Scientist: The starting design is a nanobody against a DUF4873 domain-containing protein from Streptomonospora.

Target: MSGMGDDEEEYHGSATLVAGGVEAEVEAHLAGRFDPLVGAYRWVGRVSADPAADAAYRSGDTRVLLRTPGGHEGAGTLTETNVWGGYRVVGTGAPPFAVPEVALDED

Starting nanobody: QVQLQESGGGLVQAGGSLRLSCAASGNLSSFGNVGWYRQAPGKERELVASIDSFGATNYADSVKGRFTISRDNAKNTVYLQMNSLKPEDTAVYYCAAEPKFTLESLYDGSEELVYWGQGTQVTVSS

Modelled complex:
Amino acid sequence: MSGMGDDEEEYHGSATLVAGGVEAEVEAHLAGRFDPLVGAYRWVGRVSADPAADAAYRSGDTRVLLRTPGGHEGAGTLTETNVWGGYRVVGTGAPPFAVPEVALDED
Amino acid sequence: QVQLQESGGGLVQAGGSLRLSCAASGNLSSFGNVGWYRQAPGKERELVASIDSFGATNYADSVKGRFTISRDNAKNTVYLQMNSLKPEDTAVYYCAAEPKFTLESLYDGSEELVYWGQGTQVTVSS
């Protein structure tokens, strides 16, 4: 319970966004933590504007994949656009960045 | 408080060029996205160009290939180079900037604060 704010993991940098089968390089600011109320790792973030994400979002197919340079990959969903044409992205489970293997099996 | 001041607008003939500047009162490196919107009379405000803290750019289809956005964090200034201007580019141009995200705002989905300038008129005559 304690140290929840101190145990957050984040990534800020380049990422590969896969939307509608199209890969694009975006700026991503991602963060995540284990959520004990849900019982799962949750991650959130924001990606910069990209035409492939725009097309996917407008078509209603909001599922995306994010990949970061460390080889980590996470599936997420585009949930909101912003005034810059970018998107908020959310996911549950494996995040697209490194997570220490601590307390993942708490049951 | 953050204040944004646009300059460089004016009257120009079609085919001409203008360079808009937006000076920020705070440290520009503390902003995530910065960019330009425009609004013609009777129309909705539309995104023209934006640039993020990595330098990734986004342009409206109507200006792509003619306009170039850049940012100079050392000078606290965002620029919009507008070439091959057309009468339909006539509008008030607004500078906009947002603070970088915090971890708290990422988790909470809090509304993003966006700062706007006062606007500068660009008029393109035929």

How does it sit?

Colleague: The structures and every change in binding are computed predictions, unconfirmed by measurement. Numbering runs sequentially along each chain, not by an antibody scheme.

The nanobody surrounds the target's loop residue W84 with N33, L47, S50, A96 and E98, while its Y37 and N58 hydrogen-bond to that loop's backbone. In CDR3, E98 and E112 form salt bridges with target R46, and F101, L106 and Y107 lie against the target's strands. In CDR2, F54 rests on target H12, G13 and E27, with D52 also near that glutamate.

Scientist: What is the expected affinity change for the F54V/A97R mutant?

Colleague: A decrease. Valine removes the ring that covered target H12, G13 and E27, and arginine adds a long, charged side chain where alanine grazed target W84. Either could hurt, but the mutant has no reliable modelled position to show which. The start remains the working design.

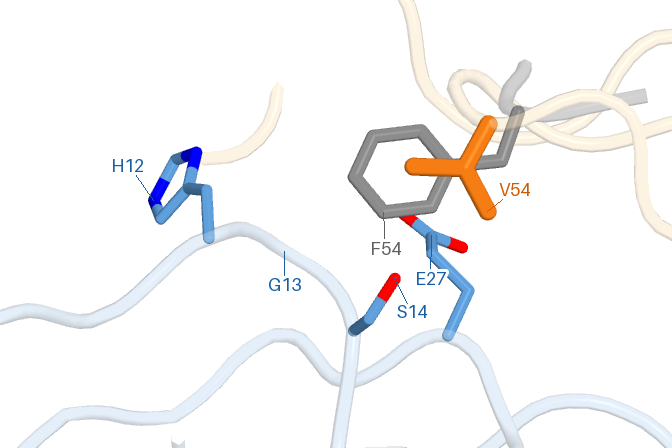
F54V beside target H12, G13, S14 and E27, with the old side chain gray, the new one orange and target residues blue. The close-ups each come from a single predicted structure, whose polar contacts are dashed; the text goes by what most predictions agree on, which may be fewer bonds.

Scientist: Is A56F/L103V/Y107F predicted to improve binding?

Colleague: Yes. F56 reaches target E27, where alanine had no stable contact. V103 settles against target E8, E10 and A31, improving on leucine's glancing touch. Y107 lay against target R33 alone, whereas F107 also covers A31, G32, R42 and V44. Broader packing probably explains the gain, though no single replacement can take the credit. All three enter the working design.

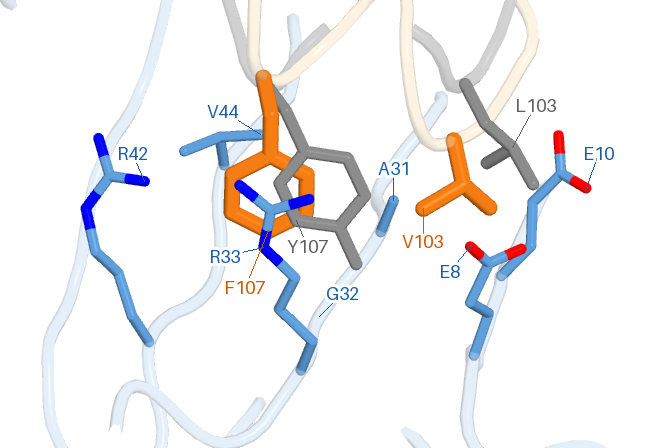
Y107F and L103V with target E8, E10, A31, G32, R33, R42 and V44.

Scientist: Does F54G/V114F hold the target more tightly in the model?

Colleague: Seemingly not; its grip loosens sharply, and it cannot be placed with confidence. Glycine strips away the ring resting on target H12, while phenylalanine may crowd the spot where V114 met target V83.

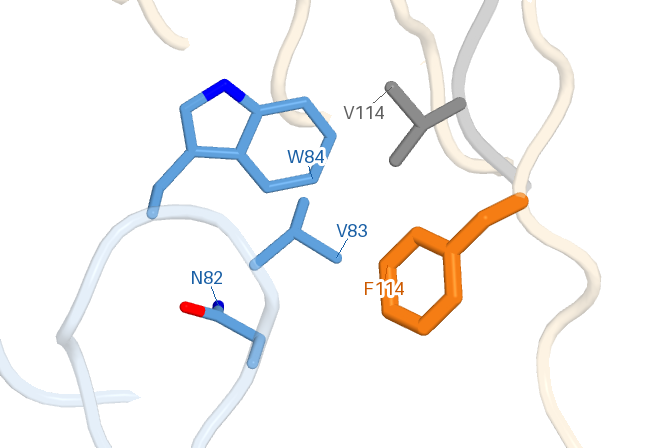
V114F near target N82, V83 and W84.

Scientist: How would you categorise the prediction for N58G/F101E/L106E: affinity-enhancing, reducing or neutral?

Colleague: Strongly affinity-reducing. N58 only brushed the target, but F101 lay against target H29 and R46, and L106 also met H29. No dependable complex emerges, so I can only infer that two carboxylates are poor substitutes for that nonpolar packing.

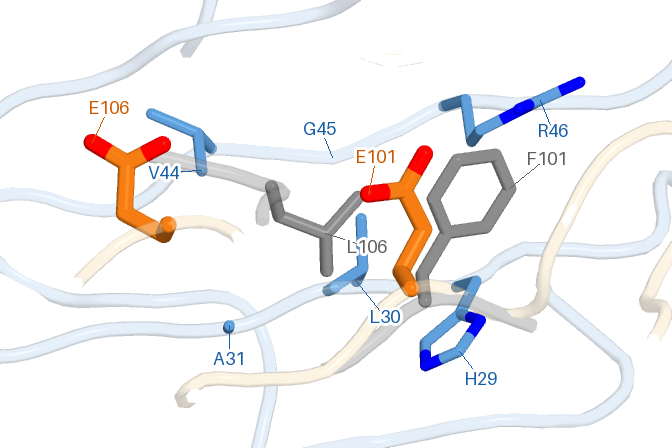
L106E and F101E laid onto the earlier design's pose, with target H29, L30, A31, V44, G45 and R46.

Scientist: What affinity change is expected from N33W/E98I/F101N?

Colleague: A decrease. N33 and E98 both flanked target W84, and E98 also hydrogen-bonded to it and paired with target R46. Isoleucine can make neither polar interaction, tryptophan may be too large, and asparagine gives up F101's ring. With the mutant's placement uncertain, these remain possibilities.

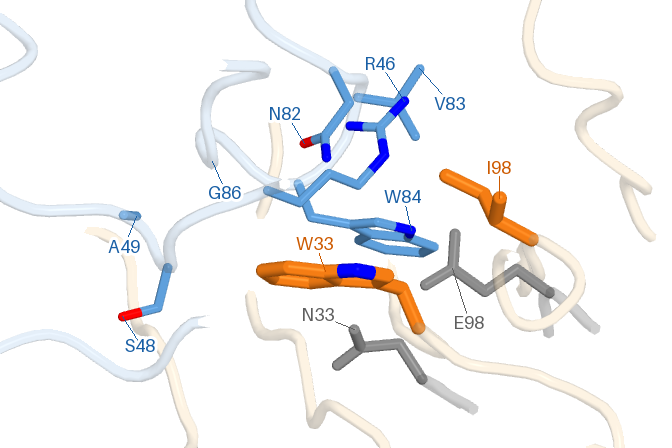
N33W and E98I around target R46, V83 and W84.

Scientist: Does L106M improve predicted binding?

Colleague: No, it's roughly neutral. Methionine keeps the contact with target H29 and the backbone hydrogen bond to target R88, and adds target L30, A31 and V44. Meanwhile, binder V103 loses target E10, and binder D52 is no longer close to target E27. These shifts may balance out, and leucine stays.

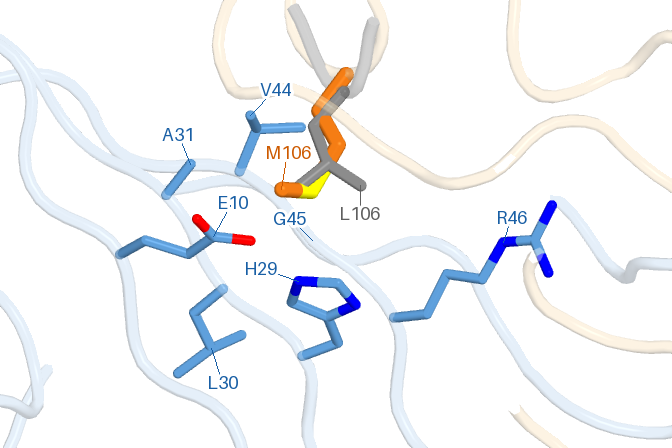
L106M among target H29, L30, A31 and V44.

Scientist: Is G35Q/F56Y/E104Y expected to hold on more tightly?

Colleague: Seemingly not; its modelled grip is far looser, with no trustworthy arrangement. G35 sat just within reach of target W84, so glutamine may lack room. The mutant also adds a hydroxyl to the ring on target E27 and puts a bulky ring near target E8. Their effects cannot be separated.

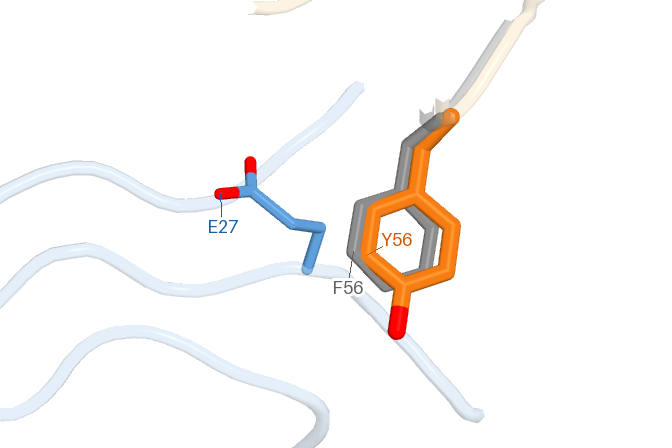
F56Y laid onto the earlier design's pose, beside target E27.

Scientist: Which category does N58L fall into?

Colleague: Affinity-neutral, by prediction. Asparagine skims target A49 and W84, and leucine merely skims those and S48. Elsewhere, binder E112 gains a salt bridge to target R46 as binder E111 loses one to target R88. That looks like an even trade, and N58 stays.

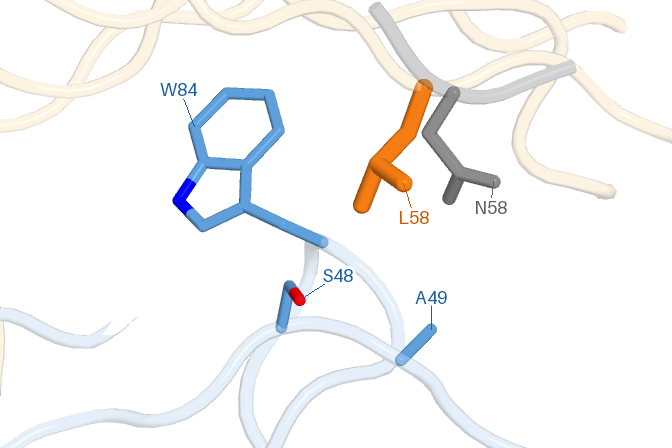
N58L near target S48, A49 and W84.

Scientist: What is the expected affinity change for E111D?

Colleague: None to speak of. Aspartate keeps the salt bridge to target R88 and adds both a bridge and a backbone hydrogen bond to target R46. The contacts don't explain why this brings no gain. The working design keeps E111.

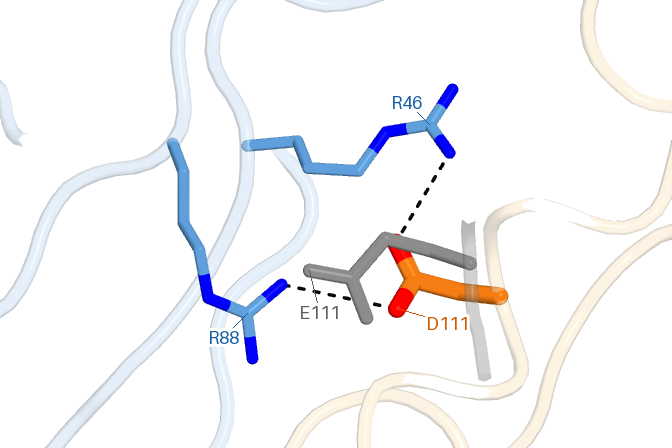
E111D with target R46 and R88.

Scientist: Does F56Y/E98Y/V114Y improve binding in the predictions?

Colleague: No, it makes predicted binding much worse, leaving no convincing bound position. Y98 lacks the charge that paired with target R46 and adds bulk beside target W84. That is a plausible cause, but the other tyrosines could also disturb packing on target E27 and V83.

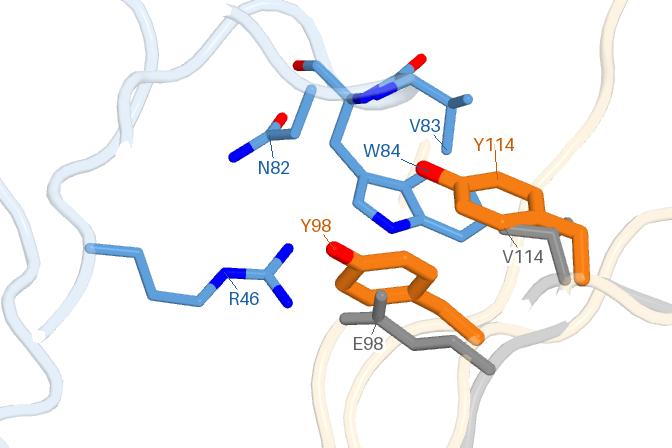
E98Y and V114Y laid onto the earlier design's pose, with target R46, N82, V83 and W84.

Scientist: Does F54L/A96Y/E104D grip more tightly?

Colleague: Seemingly not; the computed grip weakens greatly, and its placement is unresolved. Small A96 sat directly against target W84, where tyrosine may not fit. Leucine removes the aromatic face on target H12, while aspartate retains the negative charge that lay near target E8.

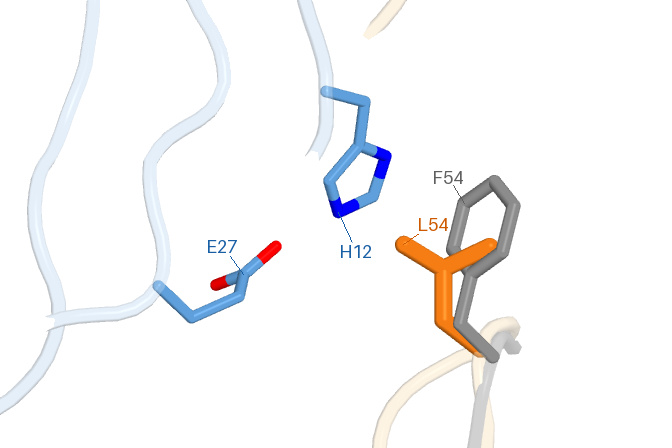
F54L laid onto the earlier design's pose, beside target H12 and E27.

Scientist: How would you classify S50Y?

Colleague: As affinity-neutral in the model. Serine and tyrosine both lean against target W84, so this side of the pocket apparently accepts a ring without profiting from it. S50 stays.

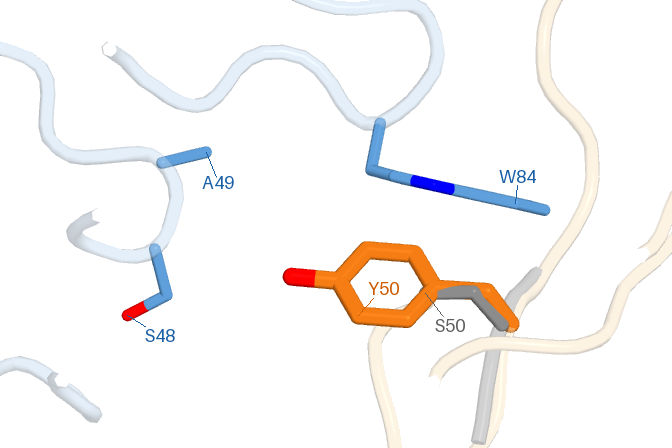
S50Y with target S48, A49 and W84.

Scientist: What change in affinity should we expect from E104Q?

Colleague: Essentially none. Glutamine removes a negative charge near target E8 but makes no lasting contact of its own. The repulsion presumably costs little, and E104 is retained.

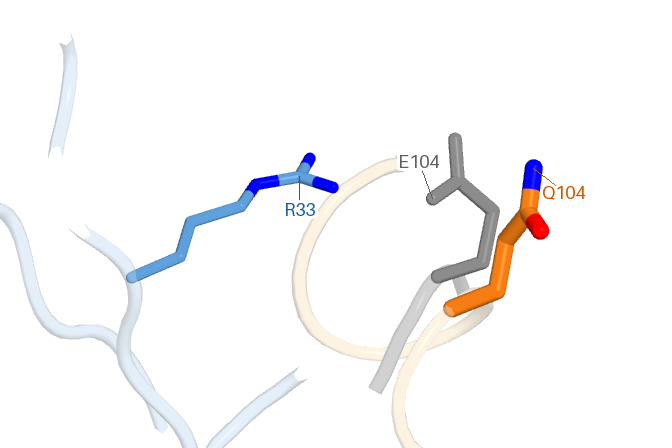
E104Q with target R33.

Scientist: Is F107W predicted to bind better?

Colleague: No, about the same. Tryptophan keeps phenylalanine's contacts, reaches target W43 and hydrogen-bonds to target E8. However, binder L106 shifts from target H29 to V44 and G45, and binder E111 loses its bridge to target R88. The rearrangement may offset the additions, so F107 remains.

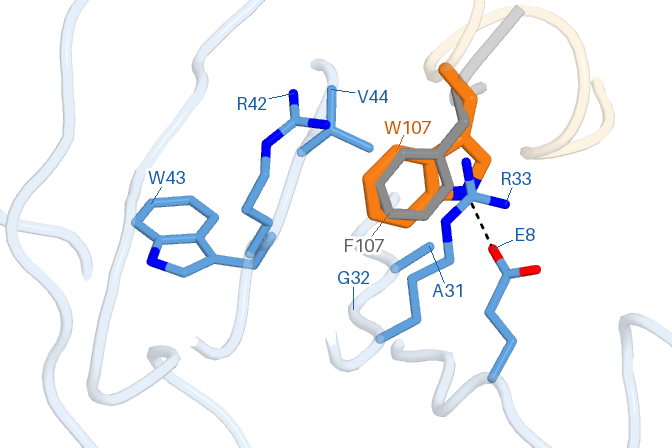
F107W among target E8, A31, G32, R33, R42, W43 and V44.

Scientist: Does N33D/F101P hold on more tightly in the model?

Colleague: Seemingly yes. Aspartate, similar in size to asparagine, stays against target W84 and adds a salt bridge to target R46. Proline keeps the contact with target H29, gives up R46 and may stiffen CDR3. Target R88 gains a hydrogen bond from binder F107's backbone and loses its bridge to binder E111. Either replacement could drive the gain, and both join the working design.

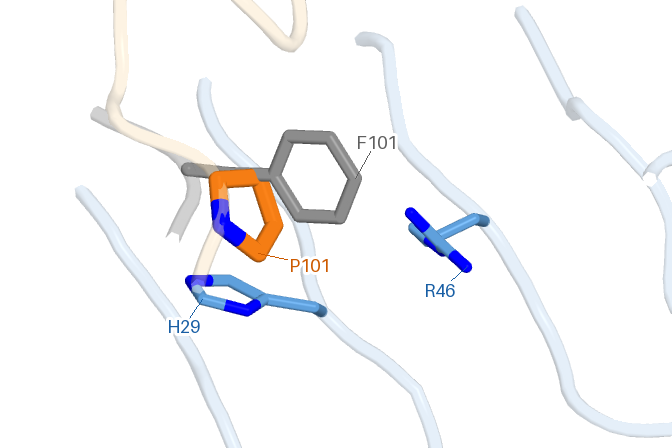
F101P beside target H29 and R46.

Scientist: Is K100E affinity-enhancing, reducing or neutral?

Colleague: Predicted to be affinity-enhancing. Lysine had no consistent partner, whereas glutamate hydrogen-bonds to target H12. A carboxylate is a good acceptor for histidine's ring NH, which probably outweighs binder F107 losing touch with target R42. E100 is carried forward.

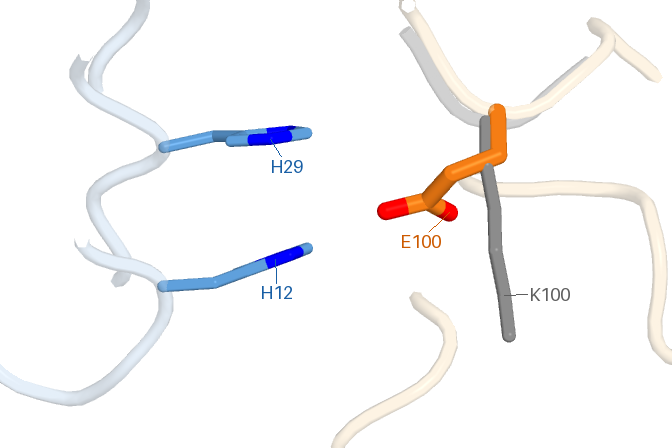
K100E with target H12 and H29.

Scientist: What is the expected affinity change for D52T?

Colleague: An increase. Aspartate held a negative charge close to target E27, while neutral threonine nestles against it and hydrogen-bonds to it, apparently turning repulsion into attraction. New hydrogen bonds also link binder F54's backbone to target E27 and binder S50 to target W84's backbone. T52 is kept.

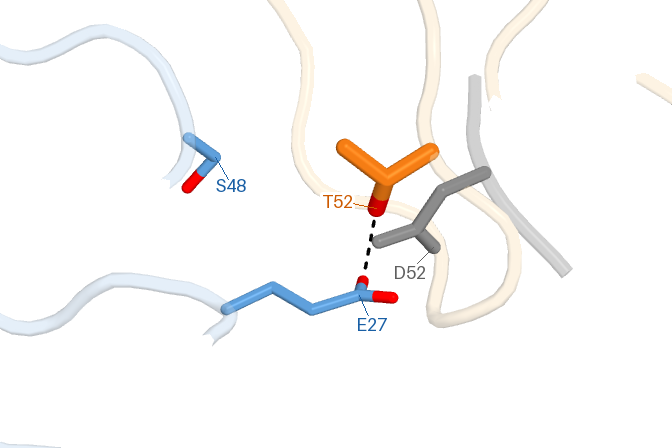
D52T beside target E27 and S48.

Scientist: Which design comes out best overall?

Colleague: The one carrying N33D/D52T/A56F/K100E/F101P/L103V/Y107F. It is predicted to bind far better than the start, with a confidently modelled interface.

Its sequence is: QVQLQESGGGLVQAGGSLRLSCAASGNLSSFGDVGWYRQAPGKERELVASITSFGFTNYADSVKGRFTISRDNAKNTVYLQMNSLKPEDTAVYYCAAEPEPTVESLFDGSEELVYWGQGTQVTVSS

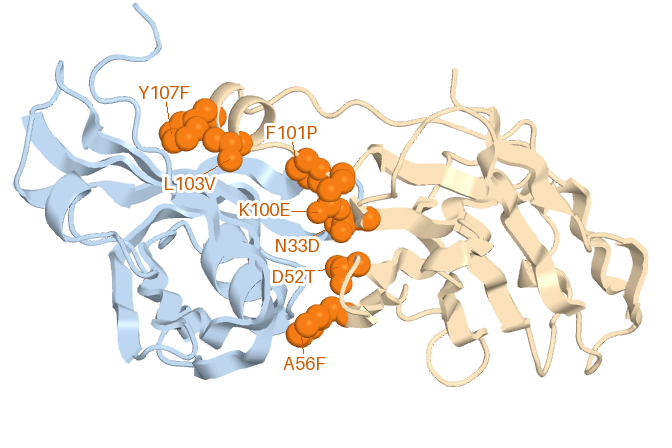
The whole final complex, with the target pale blue, the binder pale orange and side chains that differ from the start as orange spheres.

Scientist: So what does this target want from a binder?

Colleague: The predictions favor a close-fitting pocket for target W84, lined by binder D33, L47, S50, A96, E98 and V114, with Y37 and N58 bonding to the target loop's backbone. They also favor matched polar partners: acids at binder positions 33 and 98 for target R46, an acceptor at 100 for target H12, and a neutral donor at 52 for target E27. Across the target's strands, they favor aromatic rings at binder 54, 56 and 107 and nonpolar side chains at 101, 103 and 106.

They argue against an acid at binder 52. More tentatively, because these replacements came in groups, they discourage losing the nanobody's F54 or E98, adding bulk at 35, 96 or 114, and putting acids at 101 and 106. Extra contacts alone, as with binder M106, W107 or D111, do not ensure tighter predicted binding.